# Editing a minibinder against biotin carboxyl carrier protein

How can a small protein grip a surface where exposed hydrophobic side chains lie among acidic ones? It must cover the first without stranding the charges of the second. That is the problem posed by this site on the biotin carboxyl carrier protein of acetyl-CoA carboxylase from a Syntrophomonadaceae bacterium.

Target sequence: MNIDEIRELILLLNETDVGELEIETDSFRISLRKGVSENGPSNGNRSKLSKKDKDNDVAQEKVEVNENLVEVQAPMVGTFYAAPSPDSAPYVKIGDHVEKGQTLCIVEAMKLMNEIKAEVSGKIVDILVENAEPVEYGQPIFLIEKD

Starting binder, 64 residues: GYYRYKEYLKLKGVRIIFYFGYDRVYYRNGKLYIPYNDISKEEYEYYYETAMKIIYEIAKILNQ

Modelled complex:
Amino acid sequence: MNIDEIRELILLLNETDVGELEIETDSFRISLRKGVSENGPSNGNRSKLSKKDKDNDVAQEKVEVNENLVEVQAPMVGTFYAAPSPDSAPYVKIGDHVEKGQTLCIVEAMKLMNEIKAEVSGKIVDILVENAEPVEYGQPIFLIEKD
Amino acid sequence: GYYRYKEYLKLKGVRIIFYFGYDRVYYRNGKLYIPYNDISKEEYEYYYETAMKIIYEIAKILNQ
Repeated sequence: MNIDEIRELILLLNETDVGELEIETDSFRISLRKGVSENGPSNGNRSKLSKKDKDNDVAQEKVEVNENLVEVQAPMVGTFYAAPSPDSAPYVKIGDHVEKGQTLCIVEAMKLMNEIKAEVSGKIVDILVENAEPVEYGQPIFLIEKD
Repeated sequence: GYYRYKEYLKLKGVRIIFYFGYDRVYYRNGKLYIPYNDISKEEYEYYYETAMKIIYEIAKILNQ
């Protein structure tokens, strides 16, 4: 990816309310984030005021509605491990079907190994962290498409 | 929760996260996942249209 292509993405990003864009391919990983502006303290462009007013209409006309995607979030600060040991295969990989209660990974915190289990049955759509990376409380780790 | 939008442009091996404030929109395996809880119809349409514009430009950059 060259400088002109990055410039085009930045210009496009500036025309939108997208505050950060993460792109990952087989060959590169890039994170584009808008600078902190005069609105820096109010990082929320979110408006919670009208969220309860909307109904089902949007989902039925434009999209194949799939209410079945679930985030698995880190329950604590720690280190993500995809496998029970360095010599073991990962618990799961992208595309695998998992069952409710199945161990997905470990989050190590304060020398304790905390198994993270699937709360639903479904297919692993993505794994959002790499092995041995730190995670924060509430950080998404997996995307599961619920059966 | 989220809902999946059927996507017409599939970029092999491309994964994108769009941060609309606190809302995260994911592009994975040709599918766009937009949150359905606590967003308005207008927010959903905006997220979809904005994400598709950006995906299209990325596709051009990757010589799709």

Every structure and binding effect here is computed from a model of the interface, not measured. Each mutant is compared with the parent sequence, the best design so far. Edits are always in the binder, and the partners they contact belong to the target.

## Mutant 1: F20A

What happens when the loop after the binder's first strand loses a phenyl ring?

Prediction: Affinity falls sharply. F20 packs against target V18, and with alanine no reliable binding pose emerges. The ring may anchor this loop on a hydrophobic spot.

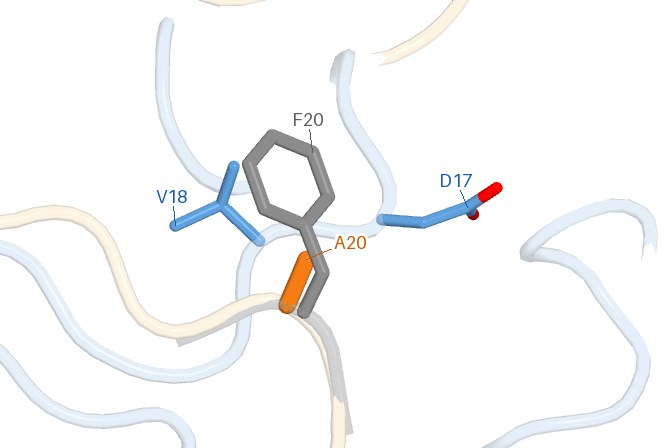
F20A near target D17 and V18, with the old side chain gray, the new one orange and target residues blue. Dashes in these pictures mark polar contacts in a single prediction; a bond that most other predictions lack is treated as absent in the text.

## Mutant 2: E57K

How does a charge reversal in the second helix fare?

Prediction: Binding is stronger. Glutamate touches only target L12, whereas lysine lies against E8, L9 and L12 and forms a salt bridge with E8. Its hydrocarbon stem and charged tip seem to suit this mixed patch. E57K joins the parent sequence.

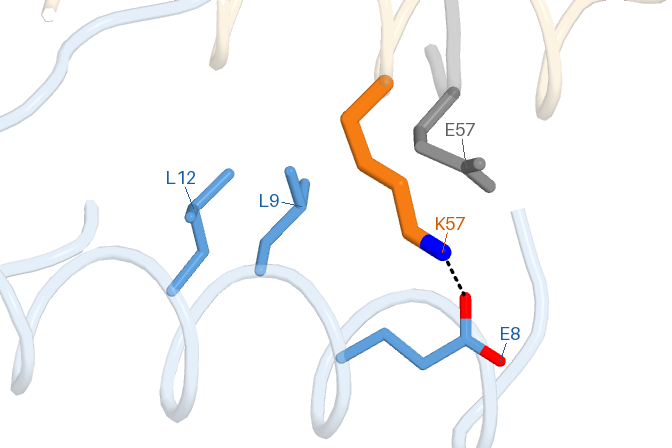
E57K with target E8, L9 and L12.

## Mutant 3: L9A, Y19F, E43S

What follows from trimming a side chain in each helix and a hydroxyl in the first strand?

Prediction: Affinity is essentially unchanged. F19 keeps the backbone pairing with target G19 and E20 but loses the hydrogen bond to E22. S43 gives up a salt bridge to target R46, and binder position 9 has no lasting contact either way. The lost bonds appear dispensable in this combination, and the parent sequence stays.

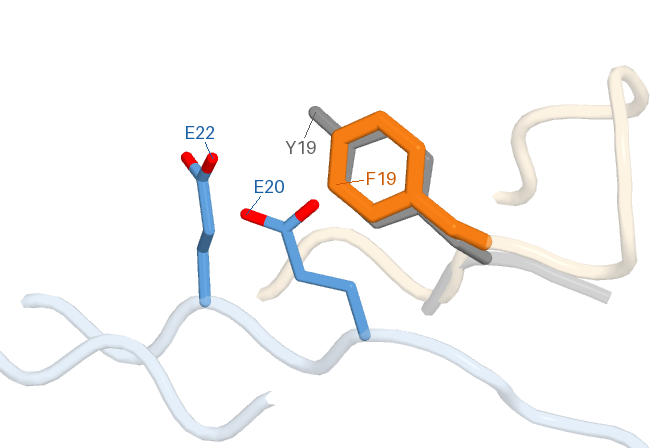
Y19F with target E20 and E22.

## Mutant 4: G1S, Y2R, T50V

Do two N-terminal edits and a more hydrophobic second helix matter?

Prediction: Binding holds about level. Binder positions 1 and 2 make no consistent contact before or after, and valine, similar in shape to threonine, still rests on target T16. None of the edits is kept.

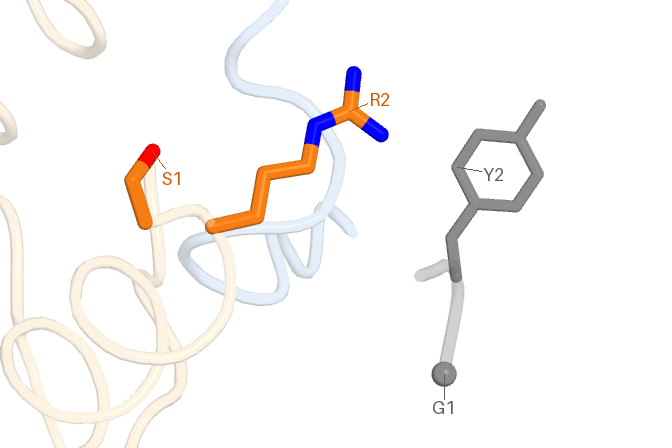
Y2R and G1S, with the old binder overlaid on the new pose and no target residue close enough to draw.

## Mutant 5: Y26F, Y33H, Y36W

Can three tyrosines in the second strand, third strand and following loop become other aromatics?

Prediction: Binding is weaker, and the binder shifts. F26 cannot hydrogen bond to target E71 and moves from L128 and L143 to Q139 and P140. H33 trades target L69 for L128, while W36 loses E67. The hydroxyls may help position the binder, but no edit is tested alone.

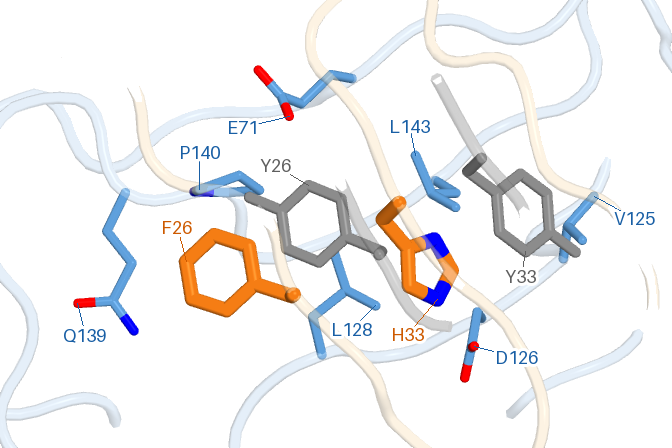
Y26F and Y33H amid target E71, L128, Q139, P140 and L143.

## Mutant 6: F20K

Can lysine stand in for the loop's phenylalanine?

Prediction: Affinity drops steeply. The packing on target V18 gives way to no dependable pose, even though acidic D17 is nearby. Like alanine, lysine probably lacks the broad nonpolar face needed here.

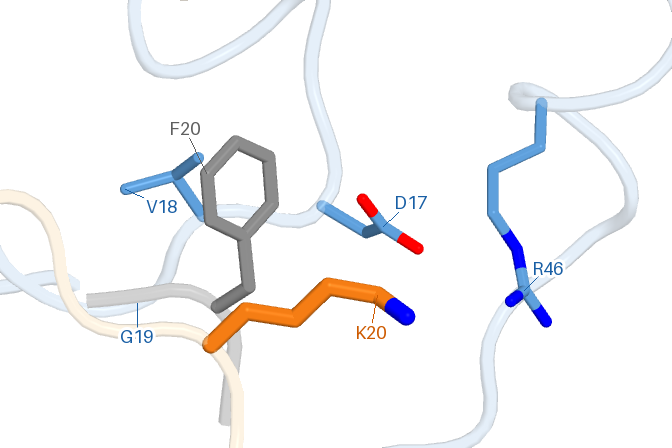
F20K near target D17, V18, G19 and R46.

## Mutant 7: Y48W, I54S, L62Y

How does the second helix respond to two larger rings and a serine?

Prediction: Affinity falls, and the pose moves. I54 covers target L12 and L21, but serine reaches only L12. Y62 keeps target F28 and adds T25, while binder position 48 stays out of steady contact. Lost hydrophobic cover is a plausible cause, though not an isolated one.

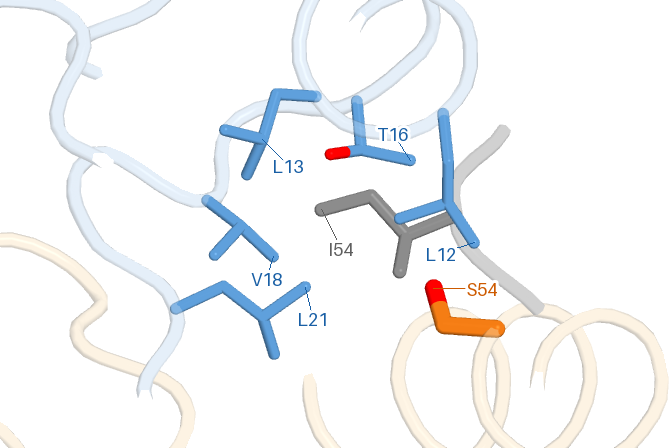
I54S with target L12, V18 and L21.

## Mutant 8: R28K, Y44K

What do lysines in the second strand and second helix do?

Prediction: Binding is much stronger. K28 preserves the salt bridge to target D126 and hydrogen bonds to the V125 backbone. K44 forms a salt bridge with target E67, where tyrosine has no steady partner. The binder repositions, and its L32 pairs backbones with target N66. The new charge pair may drive the gain, but both edits enter the parent sequence together.

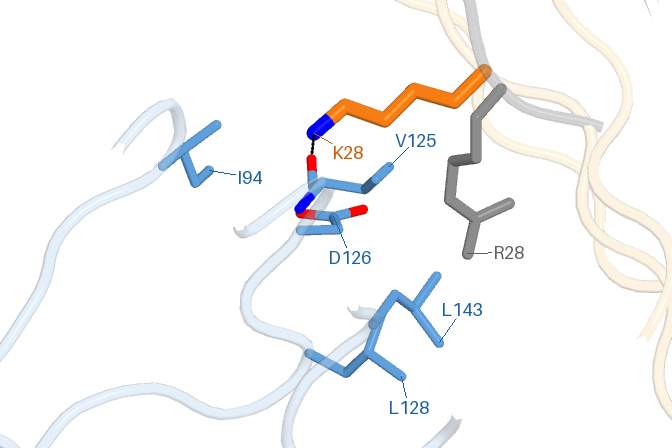
R28K with target V125 and D126.

## Mutant 9: G13H, K57W

What if a loop glycine and a second-helix lysine both gain rings?

Prediction: Affinity barely moves. H13 hydrogen bonds to target D26, which glycine only grazes. W57 loses the E8 salt bridge but still covers target E8, L9 and L12, and adds E5. Gains and losses may cancel, and the parent sequence is retained.

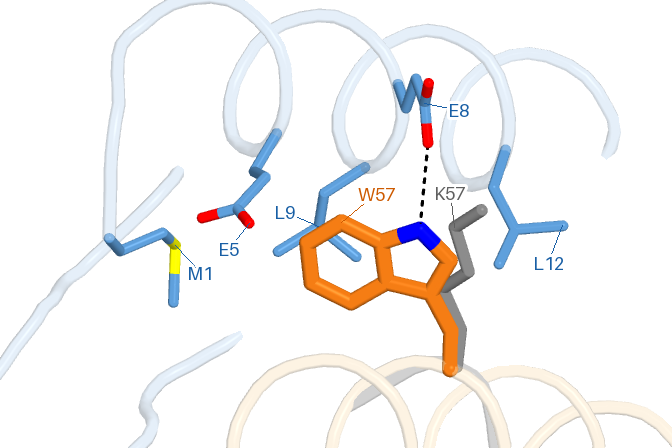
K57W with target E5, E8, L9 and L12.

## Mutant 10: G21P, K28R, N63L

How do a loop proline, a restored strand arginine and a leucine near the C-terminus combine?

Prediction: Binding is far weaker. P21 meets target G19 in a shifted pose, and R28 holds neither of lysine's partners, V125 and D126. Binder R15 also loses its D126 salt bridge. Position 63 has no regular contact before or after, and the contacts do not reveal which edit causes the shift.

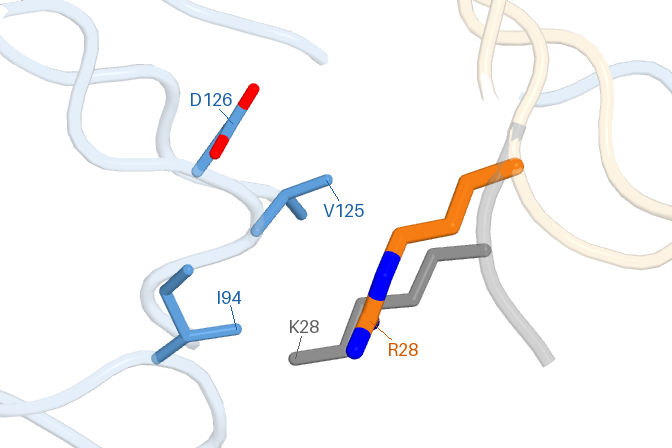
K28R near target I94, V125 and D126.

## Mutant 11: K44M

Can a neutral side chain of similar length replace this helix lysine?

Prediction: Affinity falls a long way. Methionine loses the salt bridge and packing with target E67, the pose shifts, and binder K31 and L32 release target E64. The positive charge probably secures this side of the interface.

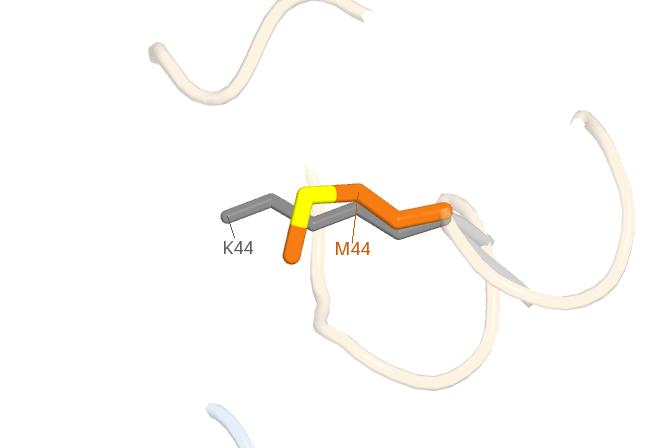
K44M, with the old binder overlaid on the new pose and no target residue within drawing range.

## Mutant 12: I17Y, L32N

What comes of editing the first and third strands together?

Prediction: The pair is expected to reduce affinity greatly. I17 pairs backbones with target E22, and L32 with E64 and N66, but the mutant has no credible pose. Tyrosine's bulk or asparagine's low strand propensity could disturb that pairing.

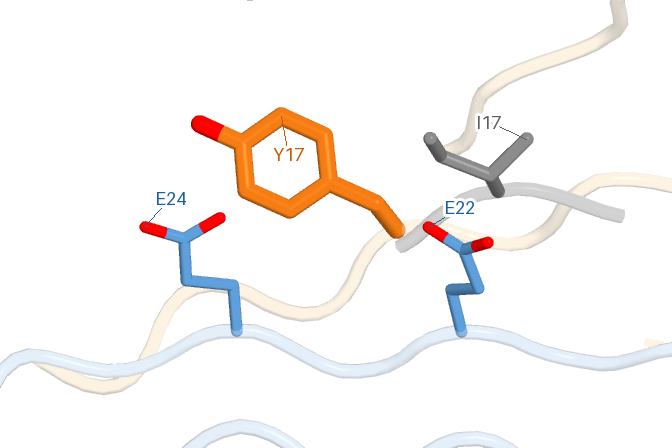
I17Y near target E22 and E24, overlaid on the parent's pose.

## Mutant 13: I16V

Does removing one carbon from the first strand register?

Prediction: Binding stays about the same. Valine keeps target L21 but no longer reaches I23. A smaller branched side chain seems sufficient, though the parent sequence keeps isoleucine.

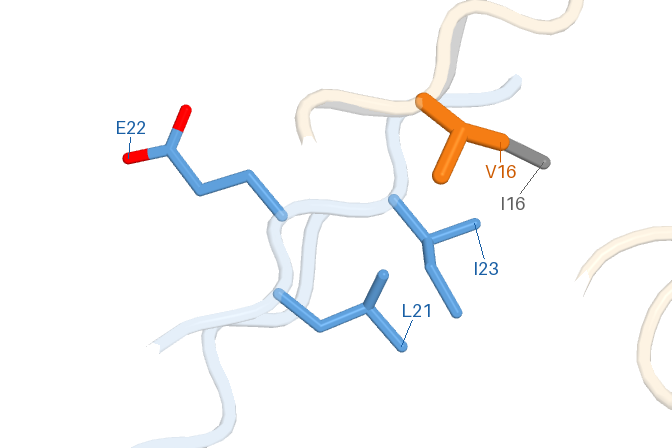
I16V with target L21, E22 and I23.

## Mutant 14: I17L, M52Y

How do an isomer swap in the first strand and a ring in the second helix fare?

Prediction: Binding weakens greatly. L17 still pairs with target E22, and Y52, like methionine, touches V63, so local contacts do not explain the drop. Farther away, binder Y26 loses target L69 and its hydrogen bond to E71.

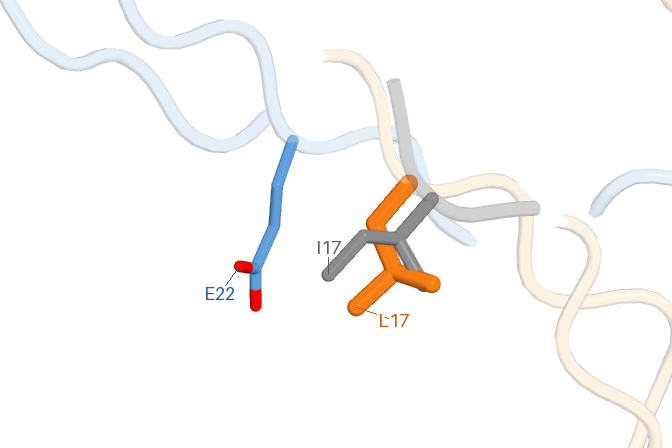
I17L with target E22.

## Mutant 15: Y33D

What does an acid do in the third strand?

Prediction: Affinity declines sharply. Tyrosine lies against target N66, L69 and V125, while aspartate holds none of them. The binder shifts, breaking its R15 and R24 salt bridges. A short, charged side chain is probably a poor cover for this largely hydrophobic patch.

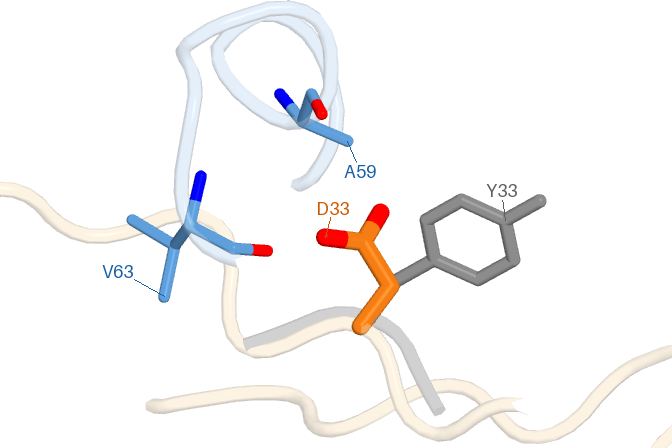
Y33D with target A59 and V63, the old binder overlaid on the new pose.

## Mutant 16: F20E, Y26D, K31E

What about acids in the loop and the second and third strands?

Prediction: Binding is much weaker, with no convincing pose. The edits remove the rings on target V18 and on L69, E71 and L143, along with the lysine paired with E145. Charge repulsion is plausible, but replacing F20 alone is already enough to lose the pose.

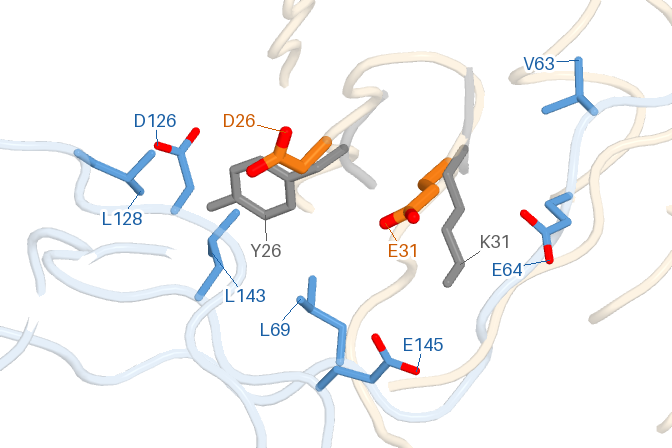
K31E and Y26D near target E64, L69, L143 and E145, overlaid on the parent's pose.

## Mutant 17: I34E, Y46F, K53Q

What follows from a third-strand acid plus two second-helix edits?

Prediction: Affinity drops heavily, and the pose changes. I34 packs on target V65 and E67 and pairs backbones with N66 and L69, whereas glutamate only brushes the latter two. F46 loses the hydrogen bond to the target D17 backbone, and Q53 loses lysine's faint contacts. Disrupted strand pairing may contribute, though the edits are not separated.

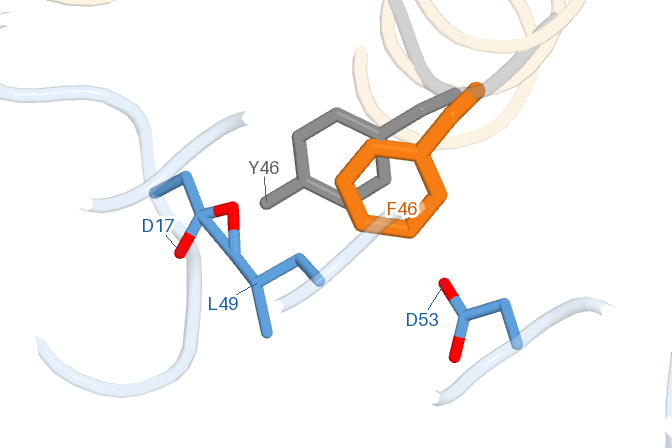
Y46F with target D17, L49 and D53, the old binder overlaid on the new pose.

## Mutant 18: Y19H, G21P, K28R

How do the loop proline and strand arginine fare alongside a first-strand histidine?

Prediction: The trio is expected to enhance affinity. H19 keeps tyrosine's backbone pairing and its hydrogen bond to target E22. P21 and binder F20 now pack on target D17, and R28 forms a salt bridge with D126. Proline may stiffen the loop, but G21P and K28R also appear in mutant 10, so their effect seems to depend on accompanying edits. All three are kept.

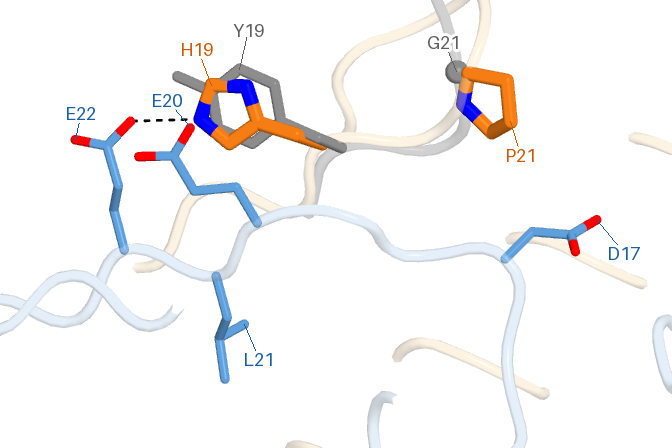
Y19H and G21P with target D17, E20, L21 and E22.

## What the target asks of a binder

Mutant 18 is the best design overall, with predicted binding far stronger than at the start. It carries Y19H, G21P, Y44K and E57K, with position 28 back to arginine.

Final sequence: GYYRYKEYLKLKGVRIIFHFPYDRVYYRNGKLYIPYNDISKEEKEYYYETAMKIIYKIAKILNQ

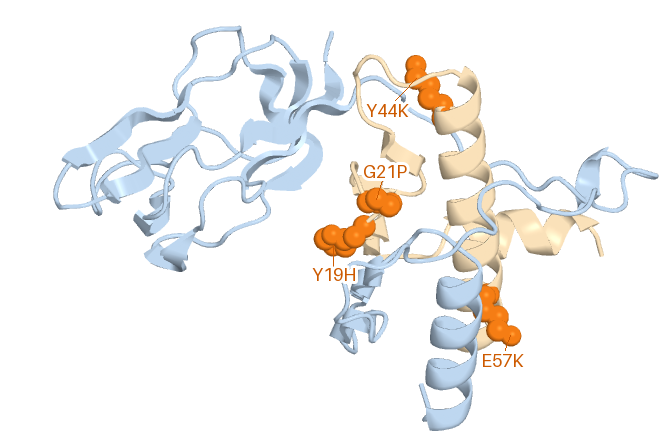
The final complex, with the target pale blue, the binder pale orange and side chains that differ from the start as orange spheres.

The predictions favor backbone pairing along two stretches: binder positions 15, 17 and 19 with target G19 to E24, and positions 32, 34 and 36 with target E64 to L69. Single edits support phenylalanine at binder position 20 over target V18, tyrosine at 33 over L69 and V125, and lysines at 44 and 57 facing E67 and E8.

Combined edits suggest, less firmly, keeping binder Y26 bonded to target E71 and isoleucine at positions 17, 34 and 54. Either lysine or arginine at 28 can pair with target D126, while positions 1, 2, 16 and 19 tolerate the changes tried.

The predictions disfavor adding acids to the binder's sheet, replacing the rings at 20 or 33 with small or charged side chains, and neutralizing K44.